# Substitutions in a nanobody against collagen X

The target is collagen type X, alpha 1.

Target sequence: MVLMGNLAQLVPQVLLDLLVPGVYYFSYSIHVNGAHALVALYKNDHPVMFTYDEYNKGFVDQMSGSAVLLLDEHDTVYVQIPDDEANGVFAAENVHCSFSGFLIAST

Starting nanobody, numbered sequentially rather than by an antibody scheme: EVQLVESGGGLVQPGGSLRLSCAASGGTSSIFAMGWFRQAPGKEREFVAAIILRPGPKAYADSVKGRFTISADNSKNTAYLQMNSLKPEDTAVYYCAKYDYGGIYDWGQGTLVTVSS

Co-folded model of the target and the binder:
Amino acid sequence: MVLMGNLAQLVPQVLLDLLVPGVYYFSYSIHVNGAHALVALYKNDHPVMFTYDEYNKGFVDQMSGSAVLLLDEHDTVYVQIPDDEANGVFAAENVHCSFSGFLIAST
Amino acid sequence: EVQLVESGGGLVQPGGSLRLSCAASGGTSSIFAMGWFRQAPGKEREFVAAIILRPGPKAYADSVKGRFTISADNSKNTAYLQMNSLKPEDTAVYYCAKYDYGGIYDWGQGTLVTVSS
Repeated sequence: MVLMGNLAQLVPQVLLDLLVPGVYYFSYSIHVNGAHALVALYKNDHPVMFTYDEYNKGFVDQMSGSAVLLLDEHDTVYVQIPDDEANGVFAAENVHCSFSGFLIAST
Repeated sequence: EVQLVESGGGLVQPGGSLRLSCAASGGTSSIFAMGWFRQAPGKEREFVAAIILRPGPKAYADSVKGRFTISADNSKNTAYLQMNSLKPEDTAVYYCAKYDYGGIYDWGQGTLVTVSS
């Protein structure tokens, strides 16, 4: 199972409408099964951080990434799989993926 | 501290090819991925390509897929961007980027690529 290849719909529209300029914390947690997984955190279509995990048959791995980002009110932040061949993001009823963020301080 | 030095830029005709190089030096053991951004005059800087140094998965911007190939030589701490089928819209300053295990990225000084008749 692959989480949506366009995670922008889960986060950027809400963040765009509500963003206050400032310093923000973002974190994602994903599981890896069935294929290798390359996941990146994007700011304004720029991958600012990559995480990568190799799939090992018989194992479900967990992978997370986080960043502190300075944002302006027009900035977008989202999580995306940049390579379809490394798309082993896995979710099931009892195995979840998440993307969260919050404002640390306004500017 | 890691230093990034780009080379290989220049003037090339449309349809031509160039190969950019980026040598990393200093405390390079912290580097997780290397990549390229570019900035054309009057435009915002945009992502071009990146490679995870071990074991080598790659990401490309849609605008360059099929024409550009990123690669790395880990023994030399060097990333390469092979640019084929170049178009005038590829004209830009190309910046090498690094991504550390701490989730932070930075870039070098840039090398100019001009695609023109």

Every structure here, and every gain, loss or tie, is computed rather than measured.

## Y99D, G103K and Y105R

The Y99D/G103K/Y105R mutant is predicted to be a far worse binder than the parent sequence, meaning the best design so far. In the binder's CDR3, Y99 hydrogen-bonds to the backbone of target P47 and rests on target V48 and F50. Y105 also meets target V48, which G103 only grazes.

The mutant has no reliable pose, plausibly because charged groups are costly to bury against this nonpolar patch. The parent sequence stays.

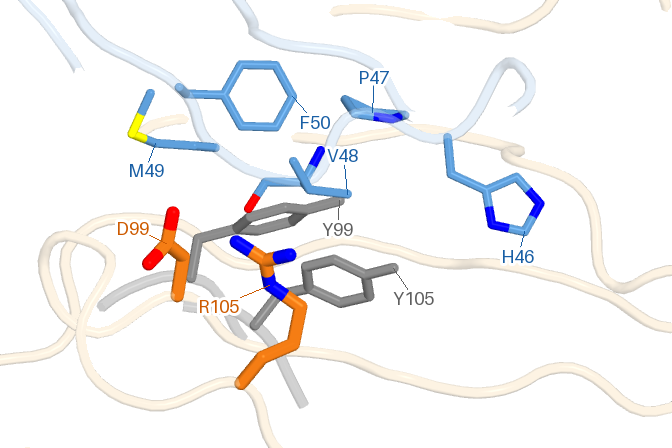
Y99D and Y105R laid onto the earlier pose, with old side chains gray, new ones orange and target H46 through F50 blue. Here and below, any dashes link polar atoms that lie close in one sampled model; the text counts only contacts that most of the models share.

## I52D

Per the model, I52D probably impairs recognition severely, and it is dropped. In CDR2, I52 sits against target L38 and F50. The mutant cannot be placed confidently, which suggests that a short carboxylate is a poor replacement for this hydrophobic packing.

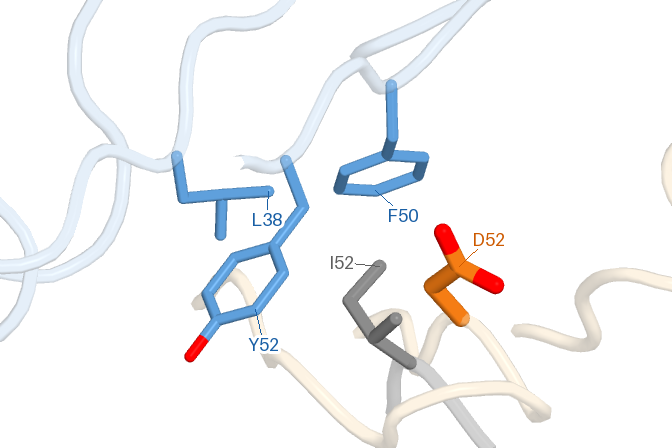
I52D beside target L38, F50 and Y52.

## A50M

With A50M, predicted binding weakens, so alanine stays. The binder's A50, in CDR2, puts its methyl group against target F50. Methionine is also nonpolar but yields no dependable pose, so the likely problem is room.

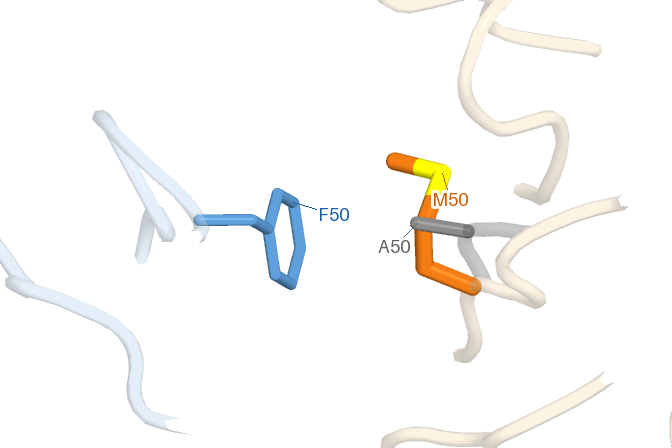
A50M beside target F50.

## I104L

Once I104L is introduced, the nanobody is predicted to bind more tightly. I104 in CDR3 only brushes target V48, whereas L104 packs against it and forms a backbone-to-backbone hydrogen bond with it.

Leucine branches farther from the main chain than isoleucine does, which may let the loop approach the target strand more closely. I104L joins the parent sequence.

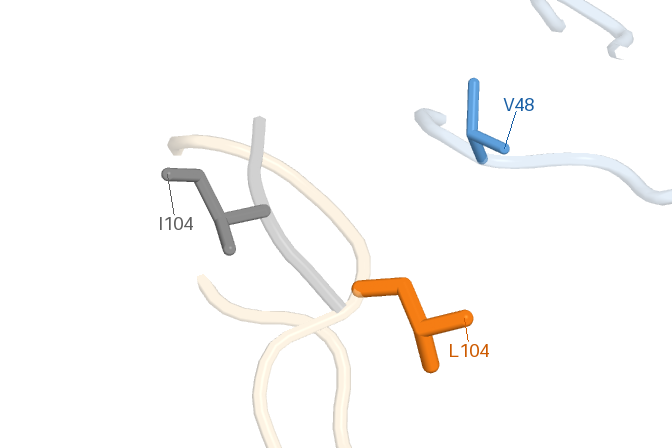
I104L beside target V48.

## A59R and G103I

A59R with G103I greatly destabilizes the modelled complex, and neither is kept. A59 in CDR2 nestles against target F50 and P82, while G103 skims target V48 and M49. No credible pose emerges. Both substitutions add bulk near the target and arginine adds charge, so either could be responsible.

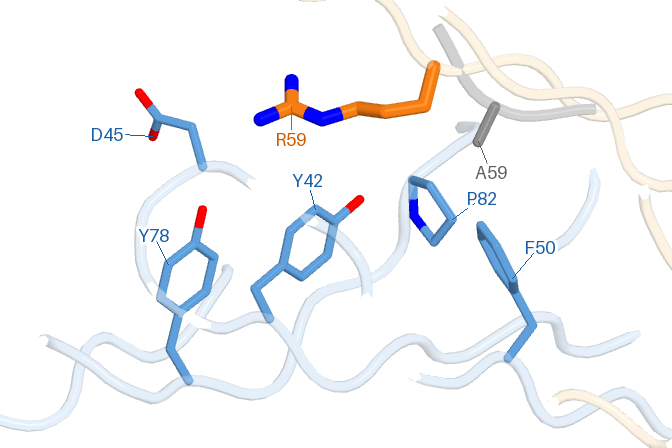
A59R among target Y42, D45, F50, Y78 and P82.

## P55M and Y99I

With P55M and Y99I in place, predicted binding is far weaker than for the parent sequence, which stands. P55 in CDR2 ordinarily lies against target Y52, and Y99 donates a hydrogen bond to the target P47 backbone.

The mutant's placement is uncertain. Isoleucine lacks tyrosine's ring and hydroxyl, a plausible cost, but its effect cannot be separated from that of P55M.

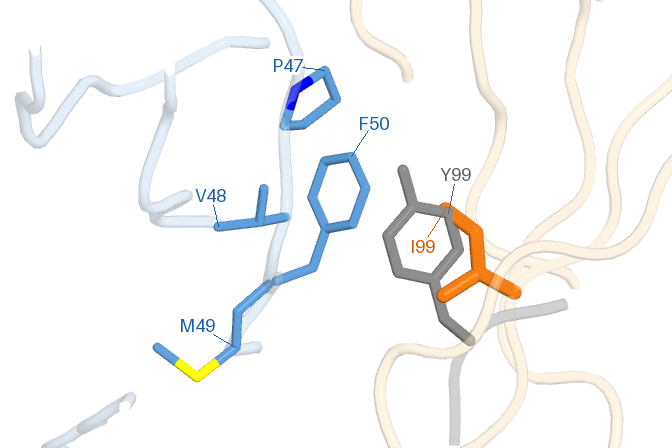
Y99I beside target P47, V48, M49 and F50.

## P57Y, A59Y and L104F

The P57Y/A59Y/L104F mutant is computed to be a much worse binder and is discarded. In the parent sequence, P57 meets target Y52, A59 meets target F50 and P82, and L104 holds target V48. The added rings give no trustworthy pose, perhaps because they crowd surfaces that already fit.

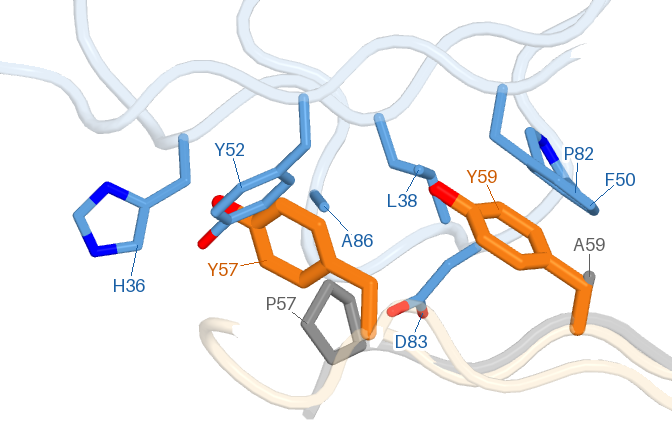
P57Y and A59Y laid onto the earlier pose, near target residues including L38, F50, Y52 and P82.

## R54K

Per the model, R54K probably impairs recognition, so it is not taken up here. Neither arginine nor lysine makes a lasting target contact from this CDR2 position, and both are positive. The contacts do not explain the loss.

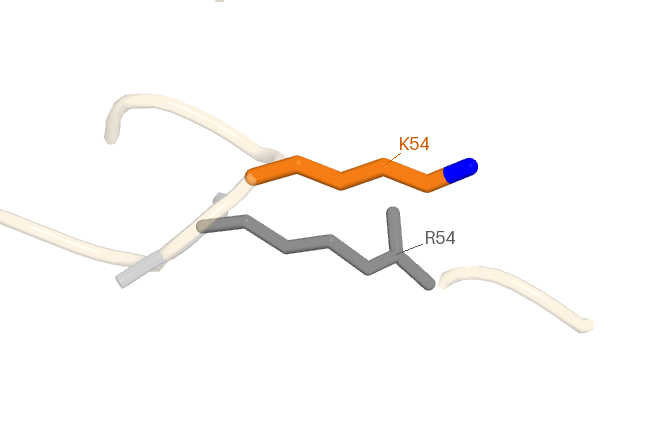
R54K, with no target residue close enough to draw.

## A59I, G103R and L104I

With A59I, G103R and L104I, modelled binding weakens. I59 keeps alanine's partners and adds target L38, but binder I52 loses that same residue. Binder A33 gains target F50, and R103 scarcely reaches target V48.

Back at isoleucine, position 104 loses its packing and hydrogen bond with target V48. Undoing the earlier gain probably contributes, and the parent sequence is retained.

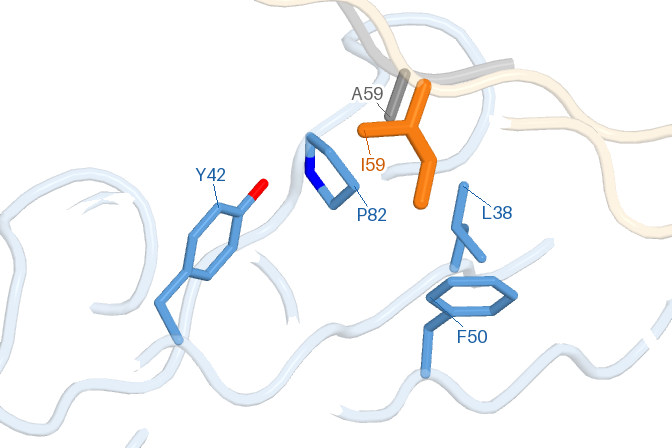
A59I among target L38, Y42, F50 and P82.

## I52V, P55A and A59Q

Once I52V, P55A and A59Q are introduced, the nanobody is expected to bind far more loosely. The smaller V52 keeps target F50 but loses L38, and A55 lets go of target Y52. Q59 leaves target F50 and P82 to pack and hydrogen-bond with target Y42.

The pose shifts, bringing binder Y99 against target P47 and binder Y105 against target V48, but breaking the backbone bond from L104. The new contacts apparently cannot repay the losses, and the set is dropped.

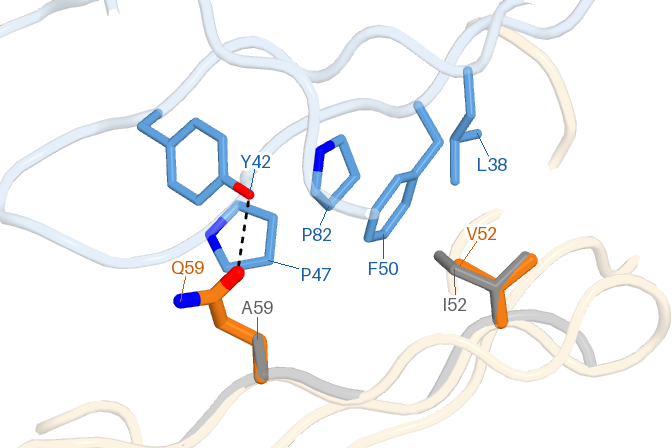
A59Q and I52V, with the old binder laid onto the new pose, near target L38, Y42, P47, F50 and P82.

## P55G and Y99W

P55G with Y99W stabilizes the predicted complex. W99 preserves the hydrogen bond to the target P47 backbone and the packing on F50, though not on V48. Like tyrosine, tryptophan combines an aromatic face with a hydrogen-bond donor.

G55 gives up target Y52, but binder I52 picks it up, and P57 gains target L38 and A86. Glycine may let CDR2 resettle. Meanwhile, binder A59 loses target F50 and L104 loses its backbone bond. Both substitutions enter the parent sequence, and neither can be credited alone.

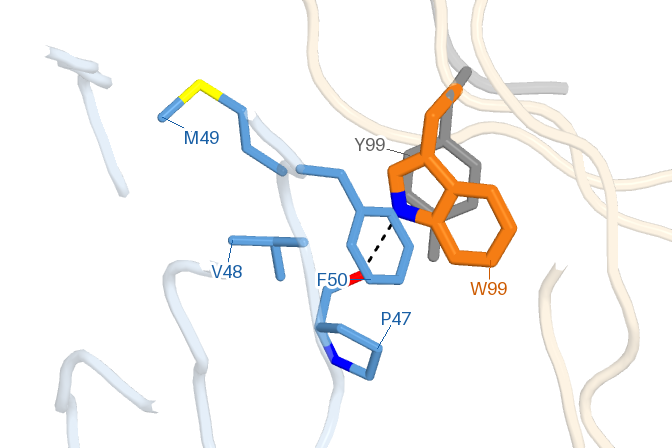
Y99W beside target P47, V48, M49 and F50.

## A33I and L104W

With A33I and L104W in place, computed binding is far weaker. In CDR1, I33 turns a marginal touch on target F50 into packing. Position 104, disengaged in the parent sequence, now also reaches F50 and hydrogen-bonds to the target P47 backbone.

However, binder F32 and I52 lose target F50, and framework R45 loses its backbone bond to target H46. The larger residues seem to displace established contacts, and both are rejected.

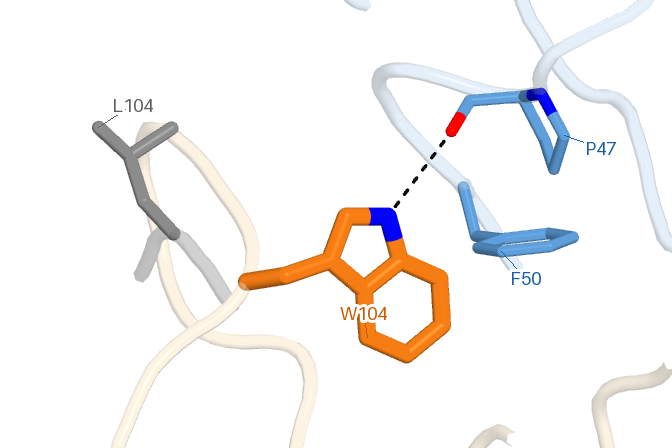
L104W near target P47 and F50, with the old binder laid onto the new pose.

## F32N and P57G

The F32N/P57G mutant is predicted to be about as good a binder as the parent sequence. In CDR1, N32 trades packing on target F50 for a hydrogen bond to its backbone. G57 surrenders proline's packing on target L38, Y52 and A86.

Binder A33 and A59 gain target F50, and the K58 backbone bonds to target D83. These changes may cancel out, and the parent sequence stays.

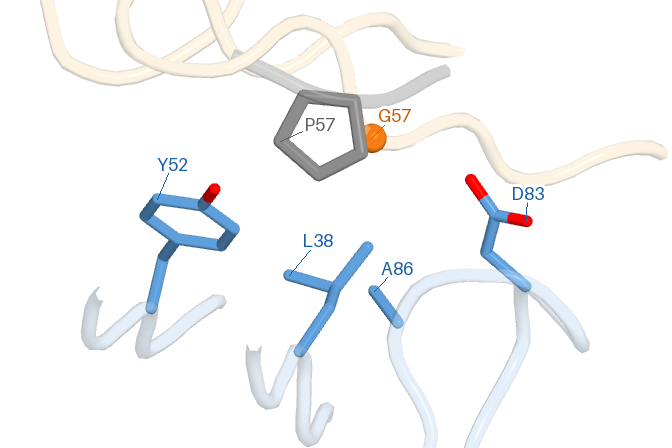
P57G near target L38, Y52, D83 and A86.

## F32V, G56S and K58D

Per the model, F32V, G56S and K58D together probably impair recognition badly, and none is kept. Beforehand, F32 leans on target F50, while G56 and K58 only graze target Y52 and D83, respectively.

No convincing pose remains. A shorter side chain at 32 or repulsion between binder D58 and target D83 could contribute, but neither is tested alone.

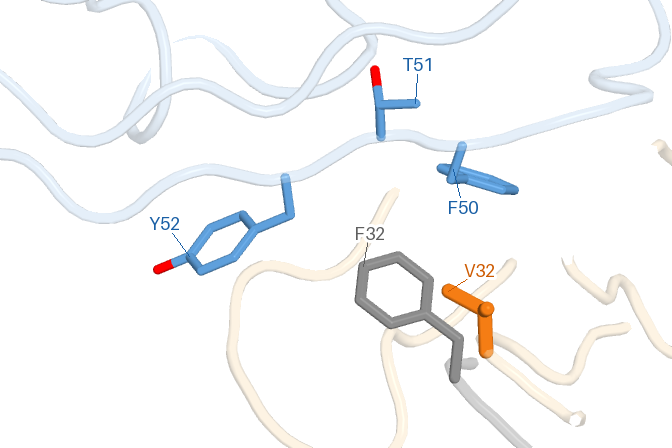
F32V beside target F50, T51 and Y52.

## F32I and K58Y

With F32I and K58Y, predicted binding weakens, and the pair is set aside. I32 still contacts target F50, binder A33 joins it, and position 58 goes from brushing target D83 to bonding with it through the backbone. These apparent gains leave the decline unexplained.

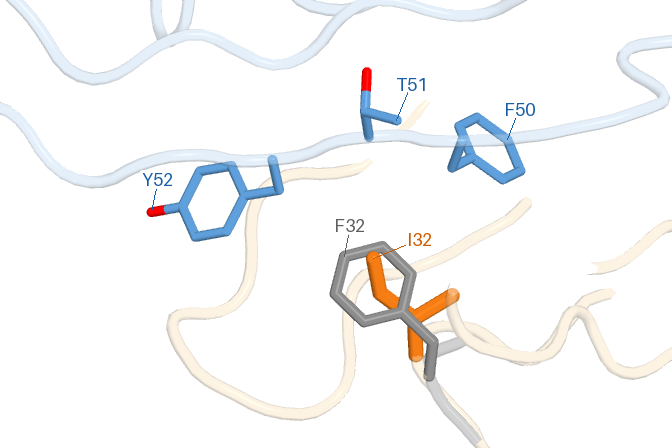
F32I beside target F50, T51 and Y52.

## F32L, R54K and G56K

Once F32L, R54K and G56K are introduced, the modelled nanobody binds more tightly. L32 retains target F50. Unlike the arginine it replaces, K54 lies against target Y52 and E54, where the opposite charge may help. K56 has no persistent contact, whereas glycine skimmed target Y52.

Binder A33 gains target F50, framework F47 gains target H46, and the K58 backbone bonds to target D83. Binder P57 and Y105 lose target A86 and V48, respectively. R54K alone is unfavorable in the earlier background, so any benefit from it presumably depends on its neighbors. All three are carried forward.

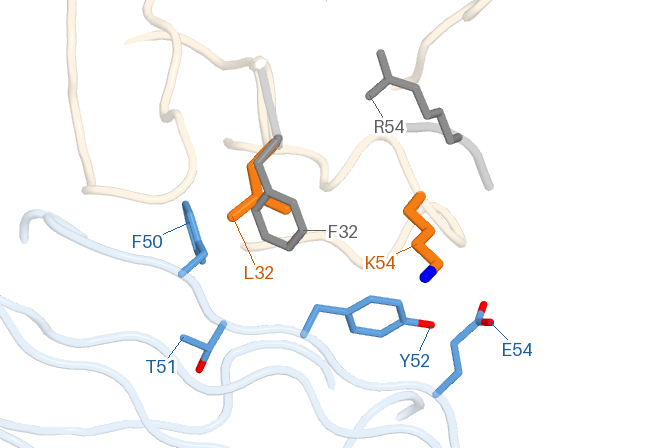
F32L and R54K near target F50, T51, Y52 and E54.

## A50P and P57V

A50P with P57V strongly destabilizes the predicted complex, so neither is kept. P50 still meets target F50, and V57 adds target A86 to L38, Y52 and D83. Binder W99 and Y105 gain target M49 and V48, respectively.

Against that, binder A33 loses target F50, F47 loses target H46, and K54 loses target E54. Proline may strain the backbone at 50, though the contacts alone do not explain so large a drop.

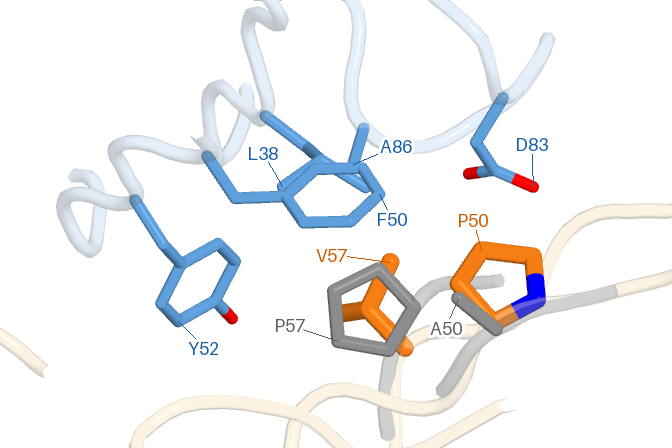
P57V and A50P near target L38, F50, Y52, D83 and A86.

## The resulting design and what the target favors

The best design carries F32L, R54K, P55G, G56K, Y99W and I104L. It is predicted to bind far better than the start, with moderate confidence in the modelled interface.

Final sequence: EVQLVESGGGLVQPGGSLRLSCAASGGTSSILAMGWFRQAPGKEREFVAAIILKGKPKAYADSVKGRFTISADNSKNTAYLQMNSLKPEDTAVYYCAKWDYGGLYDWGQGTLVTVSS

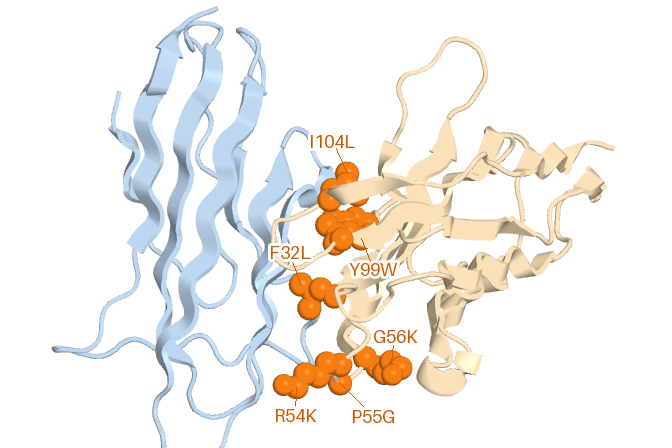
The final complex, with the target pale blue, the binder pale orange and side chains that differ from the start as orange spheres.

The predictions favor a nonpolar cradle around target F50, built from binder L32, A33, A50, I52, A59 and W99. Within it, they prefer alanine at 50, isoleucine at 52 to span target L38, F50 and Y52, and an aromatic donor at 99 for the target P47 backbone.

On one side, framework F37, R45 and F47 hold target H46, while leucine at 104 bonds to the target V48 backbone again in the final model. On the other, binder K54 and P57 cover target Y52, and the K58 backbone engages target D83.

The predictions argue against charge in the hydrophobic center and extra bulk at 50. Every mutant that enlarges 33 or 59, or puts a ring at 104, also fares worse, though always alongside other substitutions. Above all, they favor side chains that fit around target F50 without displacing the ones already there.